Researcher: The target is a TlpA family protein disulfide reductase from Gammaproteobacteria: MSPRTERLARLLLTILLLAGCAREQPADAPDPLAQTRGEWLLINYWAEWCKPCIEEIPELNEFARLNAMRARVLMVNYDGARGDALREQARRLGITTTLLESDPAARFGYPRPQALPTTFVIDPDGKLRATLLGPQTVASLGAATQAP

The starting antibody Fv, numbered sequentially along each chain, is: VH: QVQLVQSGAEVKKPGASVKVSCKASGYTFGFPFTSWVRQAPGQGIEWMGWINTYNGETNYAQKVQGRVTMTTDRSTSTAYMDLRSLRSDDTAVYYCARDDPEDEPFYILDADIDVWGQGTTVTVSS VL: DVVMTQSPLSLPVTLGQPASISCRSSQSLPEINGNYFLNWFQQRPGQSPRRLIYKASNRDSGVPDRFSGSGSGTDFTLKISRVEAEDVGFYYCMQGSPNGSTFGGGTKVEIK

Backbone model:
């Protein structure tokens, strides 16, 4: 192997390693699919100005508490609030369930909601099962999270 | 009585800017969207954009993208539309409009305009 | 973008006769809780527009019962059962998508 051929081989290897090292690292935002452990997901869209959203929050909290072994309630701020602003809004409104800082709509293949509140029901296999318009109750969320 | 009261008529030269105000009264300013539209003389109605009065988020029509800025001041219940780099074809009556605050049991996000301002005539003459 | 196409653009009508205005969308409008969110506005000469019809078929407060709206999907209609002199002016349909509202081109109603 000539010295020139060895230098060329090292340069090519270095280029390939640099290309591999340029892989994008994951974003800091939590991946909600890391929580799809055979559970139902209720993805709720709310805003601070949405009176019926505010009125349903106790029902969402209670459903999440009663069904923690089989379902998760994930709260998405329609206005895109994040960080301290999101946590402060949630505290004032009494939200006790999981807050998402990124909109998972593209991941589950549903459109941005046309009404608030809207709850998207994702079954344990990760499929969109239902779209619930308007405020929900413990009873209606229970009914929507039943296997066929 | 719900009202949207706009600032007075403006005459501008090409290349100037105009800022139109829209003061809301008779309801709680904070329902989330104020729309801006315009109507050139003898023409139909053209949507310019909306602003979320709660968080300041905007969506502008492509035709005015880059030349328009919409803002709000919740302490005075006033929305503003600033249009820059004016051209003669920006001559129009400019309207602000309120999205109907909607019925229970849920809020519809598609606009349903129920109240219009009186209009602000902006004339751009060379 | 959703394009709203009105027809006719000009509608001369005899007093007391019916008038009908068509509005067609380039895409099916969403139906939310049994309603299509389509507005009809009236603009009398020299005035701001006013809402006549909301949710495709509901008359706004103070709108005479000679006005009616109907339709679904892509096809919507405003009817005036007996045109009166005060009905002269322009009529516009609108769809209100959060991605951008769009208006029909307008229909001029006039007495012939």
């Amino acid at each position: 192997m000539s010295p020139r051929t060895e230098r060329l081989a090292r340069l090519l290897l270095t280029i390939l390693l640099l290309a591999g090292c340029a892989r994008e690292q994951p974003a800091d935002a939590p991946d909600p699919l890391a929580q799809t452990r055979g559970e139902w997901l209720l993805i709720n869209y709310w805003a601070e100005w949405c009176k019926p959203c505010i009125e349903e929050i106790p029902e969402l909290n209670e459903f999440a508490r009663l069904n923690a072994m089989r379902a998760r309630v994930l709260m998405v701020n329609y206005d895109g609030a994040r960080g301290d602003a999101l946590r402060e809004q949630a505290r004032r409104l009494g939200i006790t369930t999981t807050l998402l800082e990124s909109d998972p709509a593209a991941r589950f293949g549903y459109p941005r909601p046309q009404a608030l509140p809207t709850t998207f029901v994702i079954d344990p296999d990760g499929k969109l099962r239902a779209t619930l318009l308007g405020p929900q109750t413990v009873a209606s969320l229970g009914a929507a999270t039943q296997a066929p | 009585q719900v009202q949207l009261v706009q600032s007075g008529a403006e005459v501008k030269k090409p290349g100037a800017s105009v800022k139109v105000s829209c003061k809301a009264s008779g309801y709680t300013f904070g329902f989330p969207f104020t729309s801006w539209v315009r109507q050139a003389p003898g023409q139909g109605i053209e949507w310019m954009g909306w602003i979320n009065t709660y968080n300041g988020e905007t969506n502008y029509a492509q035709k005015v993208q880059g030349r328009v800025t919409m803002t709000t001041d919740r302490s005075t219940s006033t929305a503003y539309m600033d249009l820059r780099s004016l051209r003669s074809d920006d001559t129009a009556v400019y309207y602000c409009a309120r999205d109907d605050p909607e019925d229970e049991p849920f809020y519809i996000l598609d606009a349903d305009i129920d109240v219009w301002g009186q209009g602000t005539t902006v004339t751009v003459s060379s | 973008d959703v394009v709203m196409t009105q027809s006719p653009l000009s509608l001369p009508v005899t007093l007391g006769q019916p008038a009908s205005i068509s509005c067609r969308s380039s895409q099916s409008l969403p139906e939310i809780n049994g309603n299509y969110f389509l507005n009809w506005f009236q603009q009398r000469p020299g005035q701001s527009p006013r809402r006549l019809i909301y949710k495709a078929s509901n008359r706004d407060s103070g709108v005479p019962d000679r006005f009616s709206g109907s339709g679904s999907g892509t096809d919507f209609t405003l009817k005036i059962s007996r045109v009166e002199a005060e009905d002269v002016g322009f009529y516009y349909c609108m769809q209100g998508s959060p991605n951008g509202s769009t208006f029909g081109g307008g229909t001029k109603v006039e007495i012939k």

Where does it sit?

Modeller: Mostly on target loops, around Trp49, Tyr78, Asp79, Gln114 to Leu116, and Pro135. VH supplies most contacts, with VL touching Gln114. All structures and outcomes here are computed, and no binding has been measured.

Researcher: What does VH p.Pro105Tyr/VL p.Ile32Gln do?

Modeller: It gives a far poorer predicted binder. In the incumbent, our best design so far, VH Pro105 in CDR-H3 rests on target Pro135, and VL Ile32 in CDR-L1 on target Gln114. Added bulk or polarity may spoil these contacts, but the variant has no reliable pose to inspect.

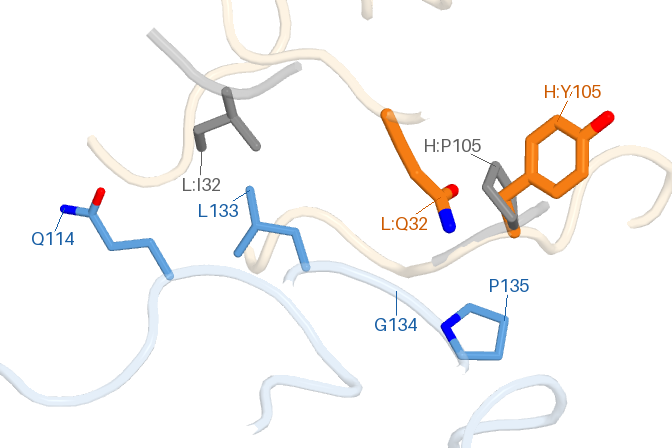
VH p.Pro105Tyr/VL p.Ile32Gln near target Gln114 and Pro135, with old side chains gray, new ones orange and target residues blue. Here and below, any dashes link polar atoms that lie close in one sampled model; only those that persist from model to model count as bonds in the text.

Researcher: And VH p.Pro32Tyr/p.Leu109Phe?

Modeller: That falls far behind in the prediction. VH Pro32 in CDR-H1 lies against target Trp49. VH Leu109 fits against target Tyr78, Gln114 and Ala115, with a main-chain hydrogen bond to Gln114. Aromatic rings may crowd either spot, and no dependable pose emerges.

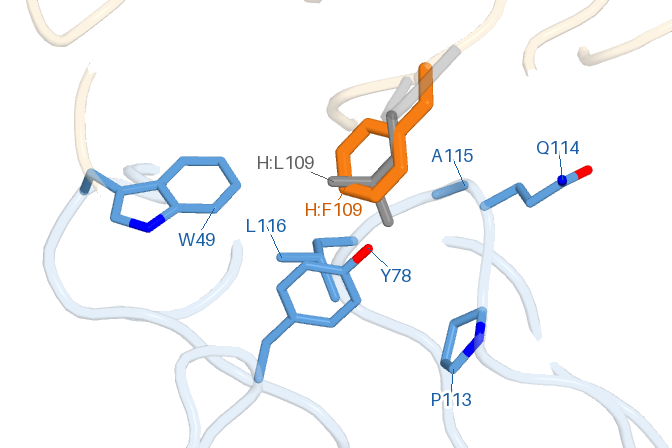
VH p.Leu109Phe beside target Tyr78, Gln114 and Ala115.

Researcher: What about VH p.Pro32Leu/p.Tyr54Ser?

Modeller: It is predicted to weaken binding greatly, leaving the placement uncertain. Both original residues touch target Trp49, and VH Tyr54 in CDR-H2 also covers target Glu48. Serine gives up that broad ring surface, while leucine removes proline's backbone restraint.

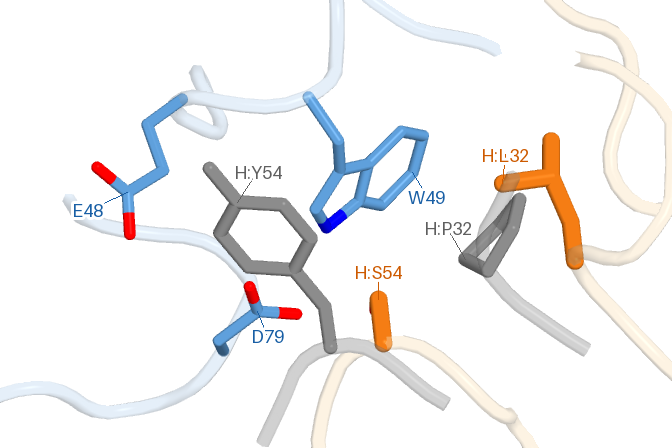
VH p.Pro32Leu/p.Tyr54Ser near target Glu48, Trp49 and Asp79.

Researcher: How does VH p.Pro32Asp/p.Phe106Trp fare?

Modeller: It is predicted to be strongly deleterious, with no convincing pose. Aspartate brings charge to the contact with target Trp49. VH Phe106 lies on target Ala115 and Gly134, where tryptophan may be too large.

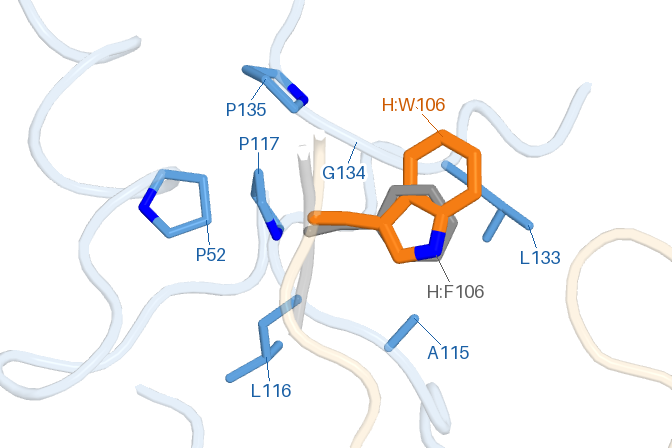
VH p.Phe106Trp near target Ala115, Leu133 and Gly134.

Researcher: And VH p.Tyr107Ile/p.Leu109Tyr?

Modeller: This design comes out far behind in the prediction. VH Tyr107 leans on target Trp49 and pairs its backbone with target Leu116, much as VH Leu109 does with Gln114. Changing both side chains could unseat that pairing, though the new pose is too uncertain to tell.

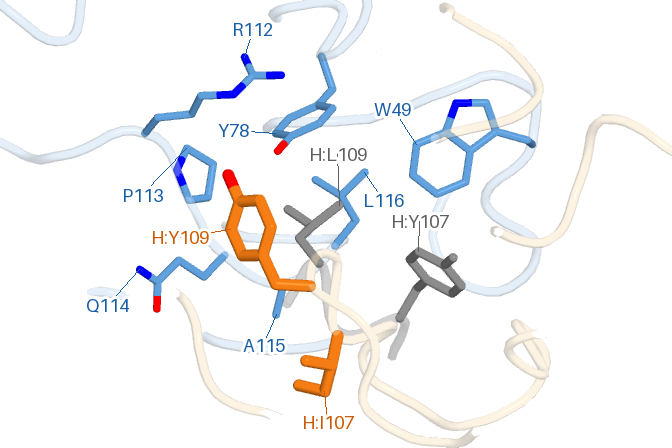
VH p.Tyr107Ile/p.Leu109Tyr near target Trp49, Tyr78, Gln114 and Leu116.

Researcher: What happens with VH p.Asn52Leu/p.Phe106Trp?

Modeller: Predicted binding weakens sharply, and no clear pose remains. VH Asn52 in CDR-H2 only grazes target Trp49 and Asp79. Tryptophan at VH 106 recurs from an earlier losing design, which casts suspicion on its size without isolating it.

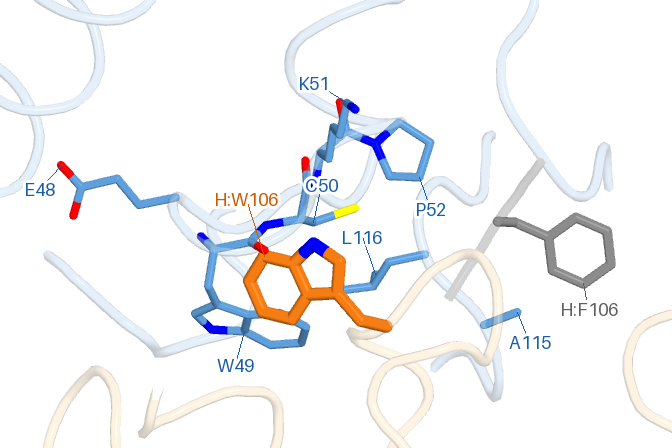
VH p.Phe106Trp, overlaid on the earlier pose, near target Pro52, Ala115 and Leu116.

Researcher: And VH p.Phe106Thr/p.Tyr107Asn?

Modeller: That is a much poorer predicted binder, without a trustworthy placement. Small polar side chains replace the rings lying on target Ala115, Gly134 and Trp49, probably sacrificing nonpolar packing.

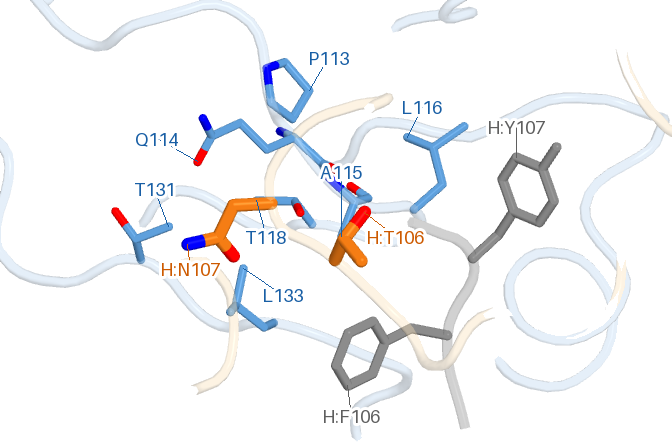
VH p.Phe106Thr/p.Tyr107Asn, overlaid on the earlier pose, near target Gln114, Ala115, Leu116 and Leu133.

Researcher: How about VH p.Pro105Ile/VL p.Pro30Leu?

Modeller: It is predicted to be deleterious, though less severely. The prolines touch target Pro135 and Gln114, respectively. Their replacements stay nonpolar but may loosen the loops; the pose is too doubtful to confirm this.

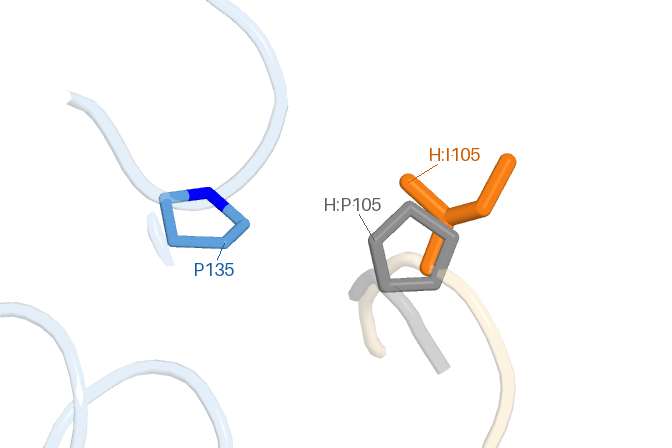
VH p.Pro105Ile, overlaid on the earlier pose, beside target Pro135.

Researcher: What does VH p.Asn55Ala/p.Leu109His give?

Modeller: A far poorer predicted binder, again lacking a settled pose. Alanine cannot make VH Asn55's side-chain hydrogen bond to target Asp79, and histidine puts a polar ring where leucine meets target Tyr78 and Ala115. Either could be responsible.

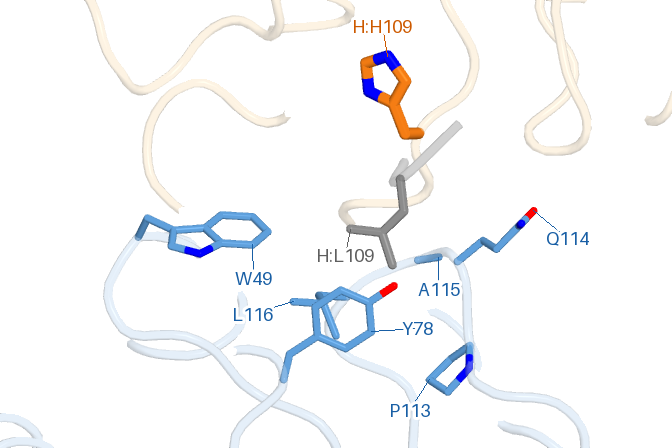
VH p.Leu109His beside target Tyr78, Gln114 and Ala115.

Researcher: And VH p.Glu57Lys/p.Pro105Lys?

Modeller: It is predicted to strengthen binding and becomes the incumbent. VH Glu57 in CDR-H2 held a negative charge near target Asp79, whereas lysine hydrogen-bonds to that residue's backbone. VH Lys105 keeps the contact with target Pro135. Relief of repulsion is a plausible cause, although the substitutions arrive together.

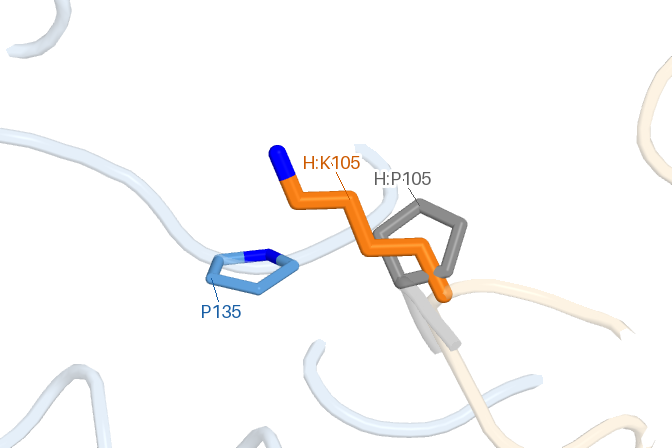
VH p.Pro105Lys beside target Pro135.

Researcher: On that background, what about VH p.Ile108Leu/VL p.Phe37Leu?

Modeller: The pair is predicted to be beneficial, so both carry forward into a new incumbent. VH 108 only brushes target Gln114 and Ala115 before and after, VL 37 has no lasting target contact either way, and VL Pro30 loses its packing on Gln114. The contacts do not explain the gain.

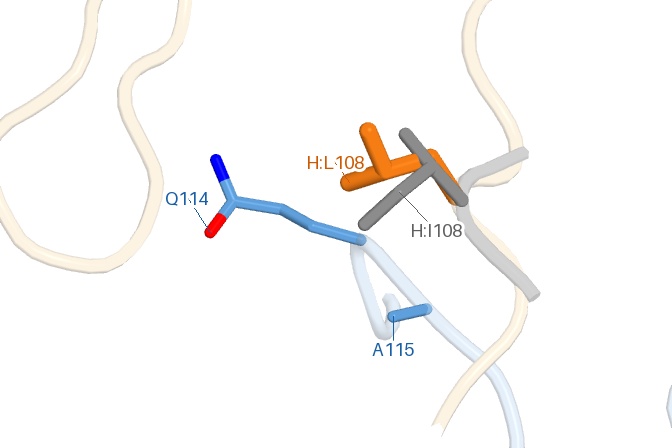
VH p.Ile108Leu beside target Gln114 and Ala115.

Researcher: And VH p.Leu109Tyr/VL p.Ile32Asn?

Modeller: That is predicted to weaken binding severely, with no credible pose. In the incumbent, VH Leu109 also reaches target Leu116, and VL Ile32 now lies on target Leu133. Asparagine seems ill suited to that nonpolar neighbour. Every ring tried at VH 109 accompanies a large loss, suggesting limited room, though always with a second substitution.

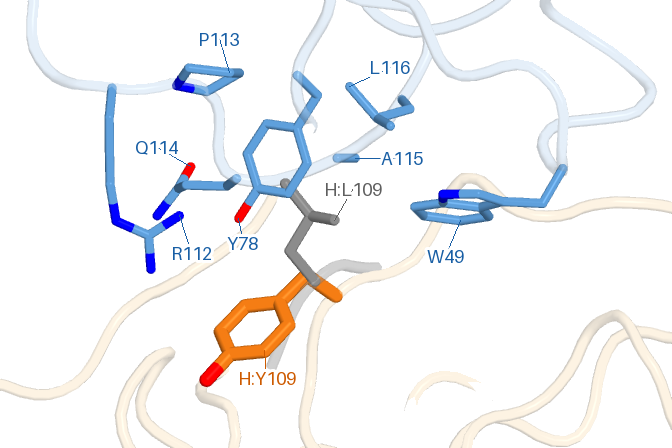
VH p.Leu109Tyr, overlaid on the earlier pose, near target Tyr78, Gln114, Ala115 and Leu116.

Researcher: What about VH p.Lys57Glu/VL p.Glu31Tyr?

Modeller: It lands far behind in the prediction. VH Lys57's bond to target Asp79 disappears, as does VL Glu31's backbone hydrogen bond with target Gln114, and neither replacement keeps a stable contact. VH Phe33 also leaves target Trp49. New packing by VH Asn55 on Asp79, VH Leu109 on Trp49 and VL Pro98 on Gln114 evidently does not compensate.

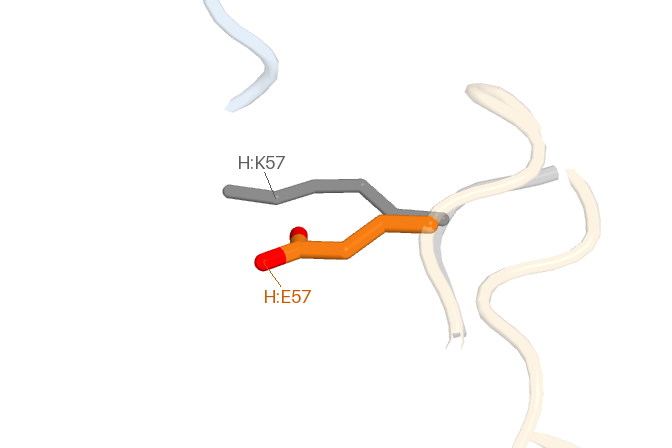
VH p.Lys57Glu, with the old binder overlaid on the new pose and no target residue near enough to draw.

Researcher: And VL p.Glu31Tyr/p.Ser97Leu?

Modeller: It is a poorer predicted binder than the incumbent. Tyrosine again loses the bond with target Gln114, while VL 97 in CDR-L3 stays without a regular target contact. The smaller loss with VH Lys57 retained hints that the lysine matters, although the partner substitutions differ.

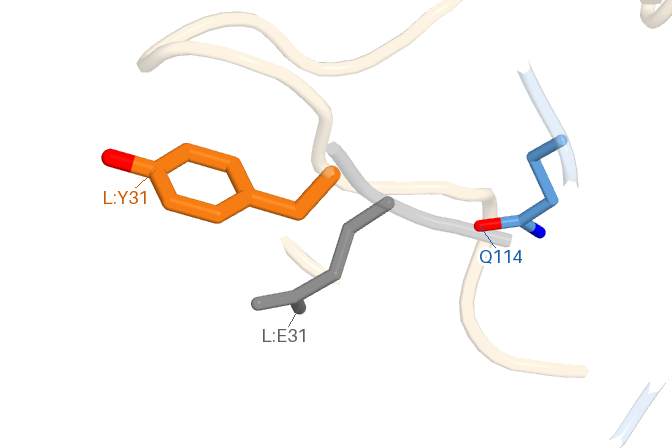
VL p.Glu31Tyr beside target Gln114.

Researcher: Which design is best overall?

Modeller: The one carrying VH p.Glu57Lys/p.Pro105Lys/p.Ile108Leu/VL p.Phe37Leu. It is a far better predicted binder than the start, with a moderately confident interface.

Its sequence is: VH: QVQLVQSGAEVKKPGASVKVSCKASGYTFGFPFTSWVRQAPGQGIEWMGWINTYNGKTNYAQKVQGRVTMTTDRSTSTAYMDLRSLRSDDTAVYYCARDDPEDEKFYLLDADIDVWGQGTTVTVSS VL: DVVMTQSPLSLPVTLGQPASISCRSSQSLPEINGNYLLNWFQQRPGQSPRRLIYKASNRDSGVPDRFSGSGSGTDFTLKISRVEAEDVGFYYCMQGSPNGSTFGGGTKVEIK

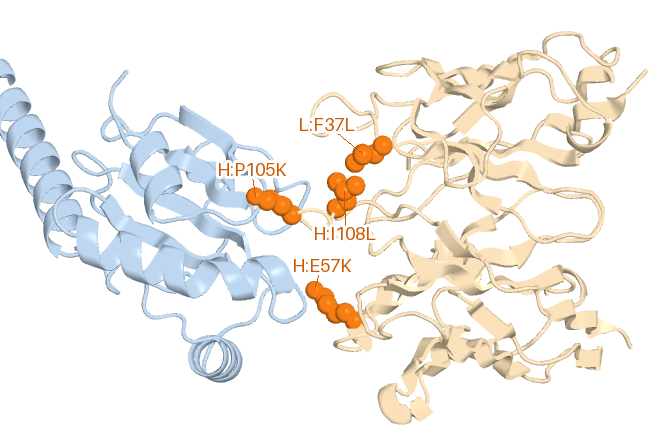
The final complex, with the target pale blue, the binder pale orange and side chains differing from the start as orange spheres.

Researcher: What does this target want from a binder?

Modeller: The predictions favor surrounding target Trp49 with rings: VH Pro32, Phe33, Tyr54 and Tyr107. In CDR-H3, they favor phenylalanine at 106 against target Ala115, Leu133 and Gly134, and leucine at 109 against Tyr78, with VH 107 and 109 pairing their backbones with target Leu116 and Gln114. Near target Asp79, they favor hydrogen-bond donors, VH Asn55 and Lys57. VL adds Glu31 at target Gln114, nonpolar Ile32 on Leu133 and Pro98 on Arg112.

They disfavor negative charge at VH 57, rings at VH 109, tryptophan at VH 106, tyrosine at VL 31, and replacing the interface aromatics with small polar residues. Because every substitution comes paired, each preference remains an inference.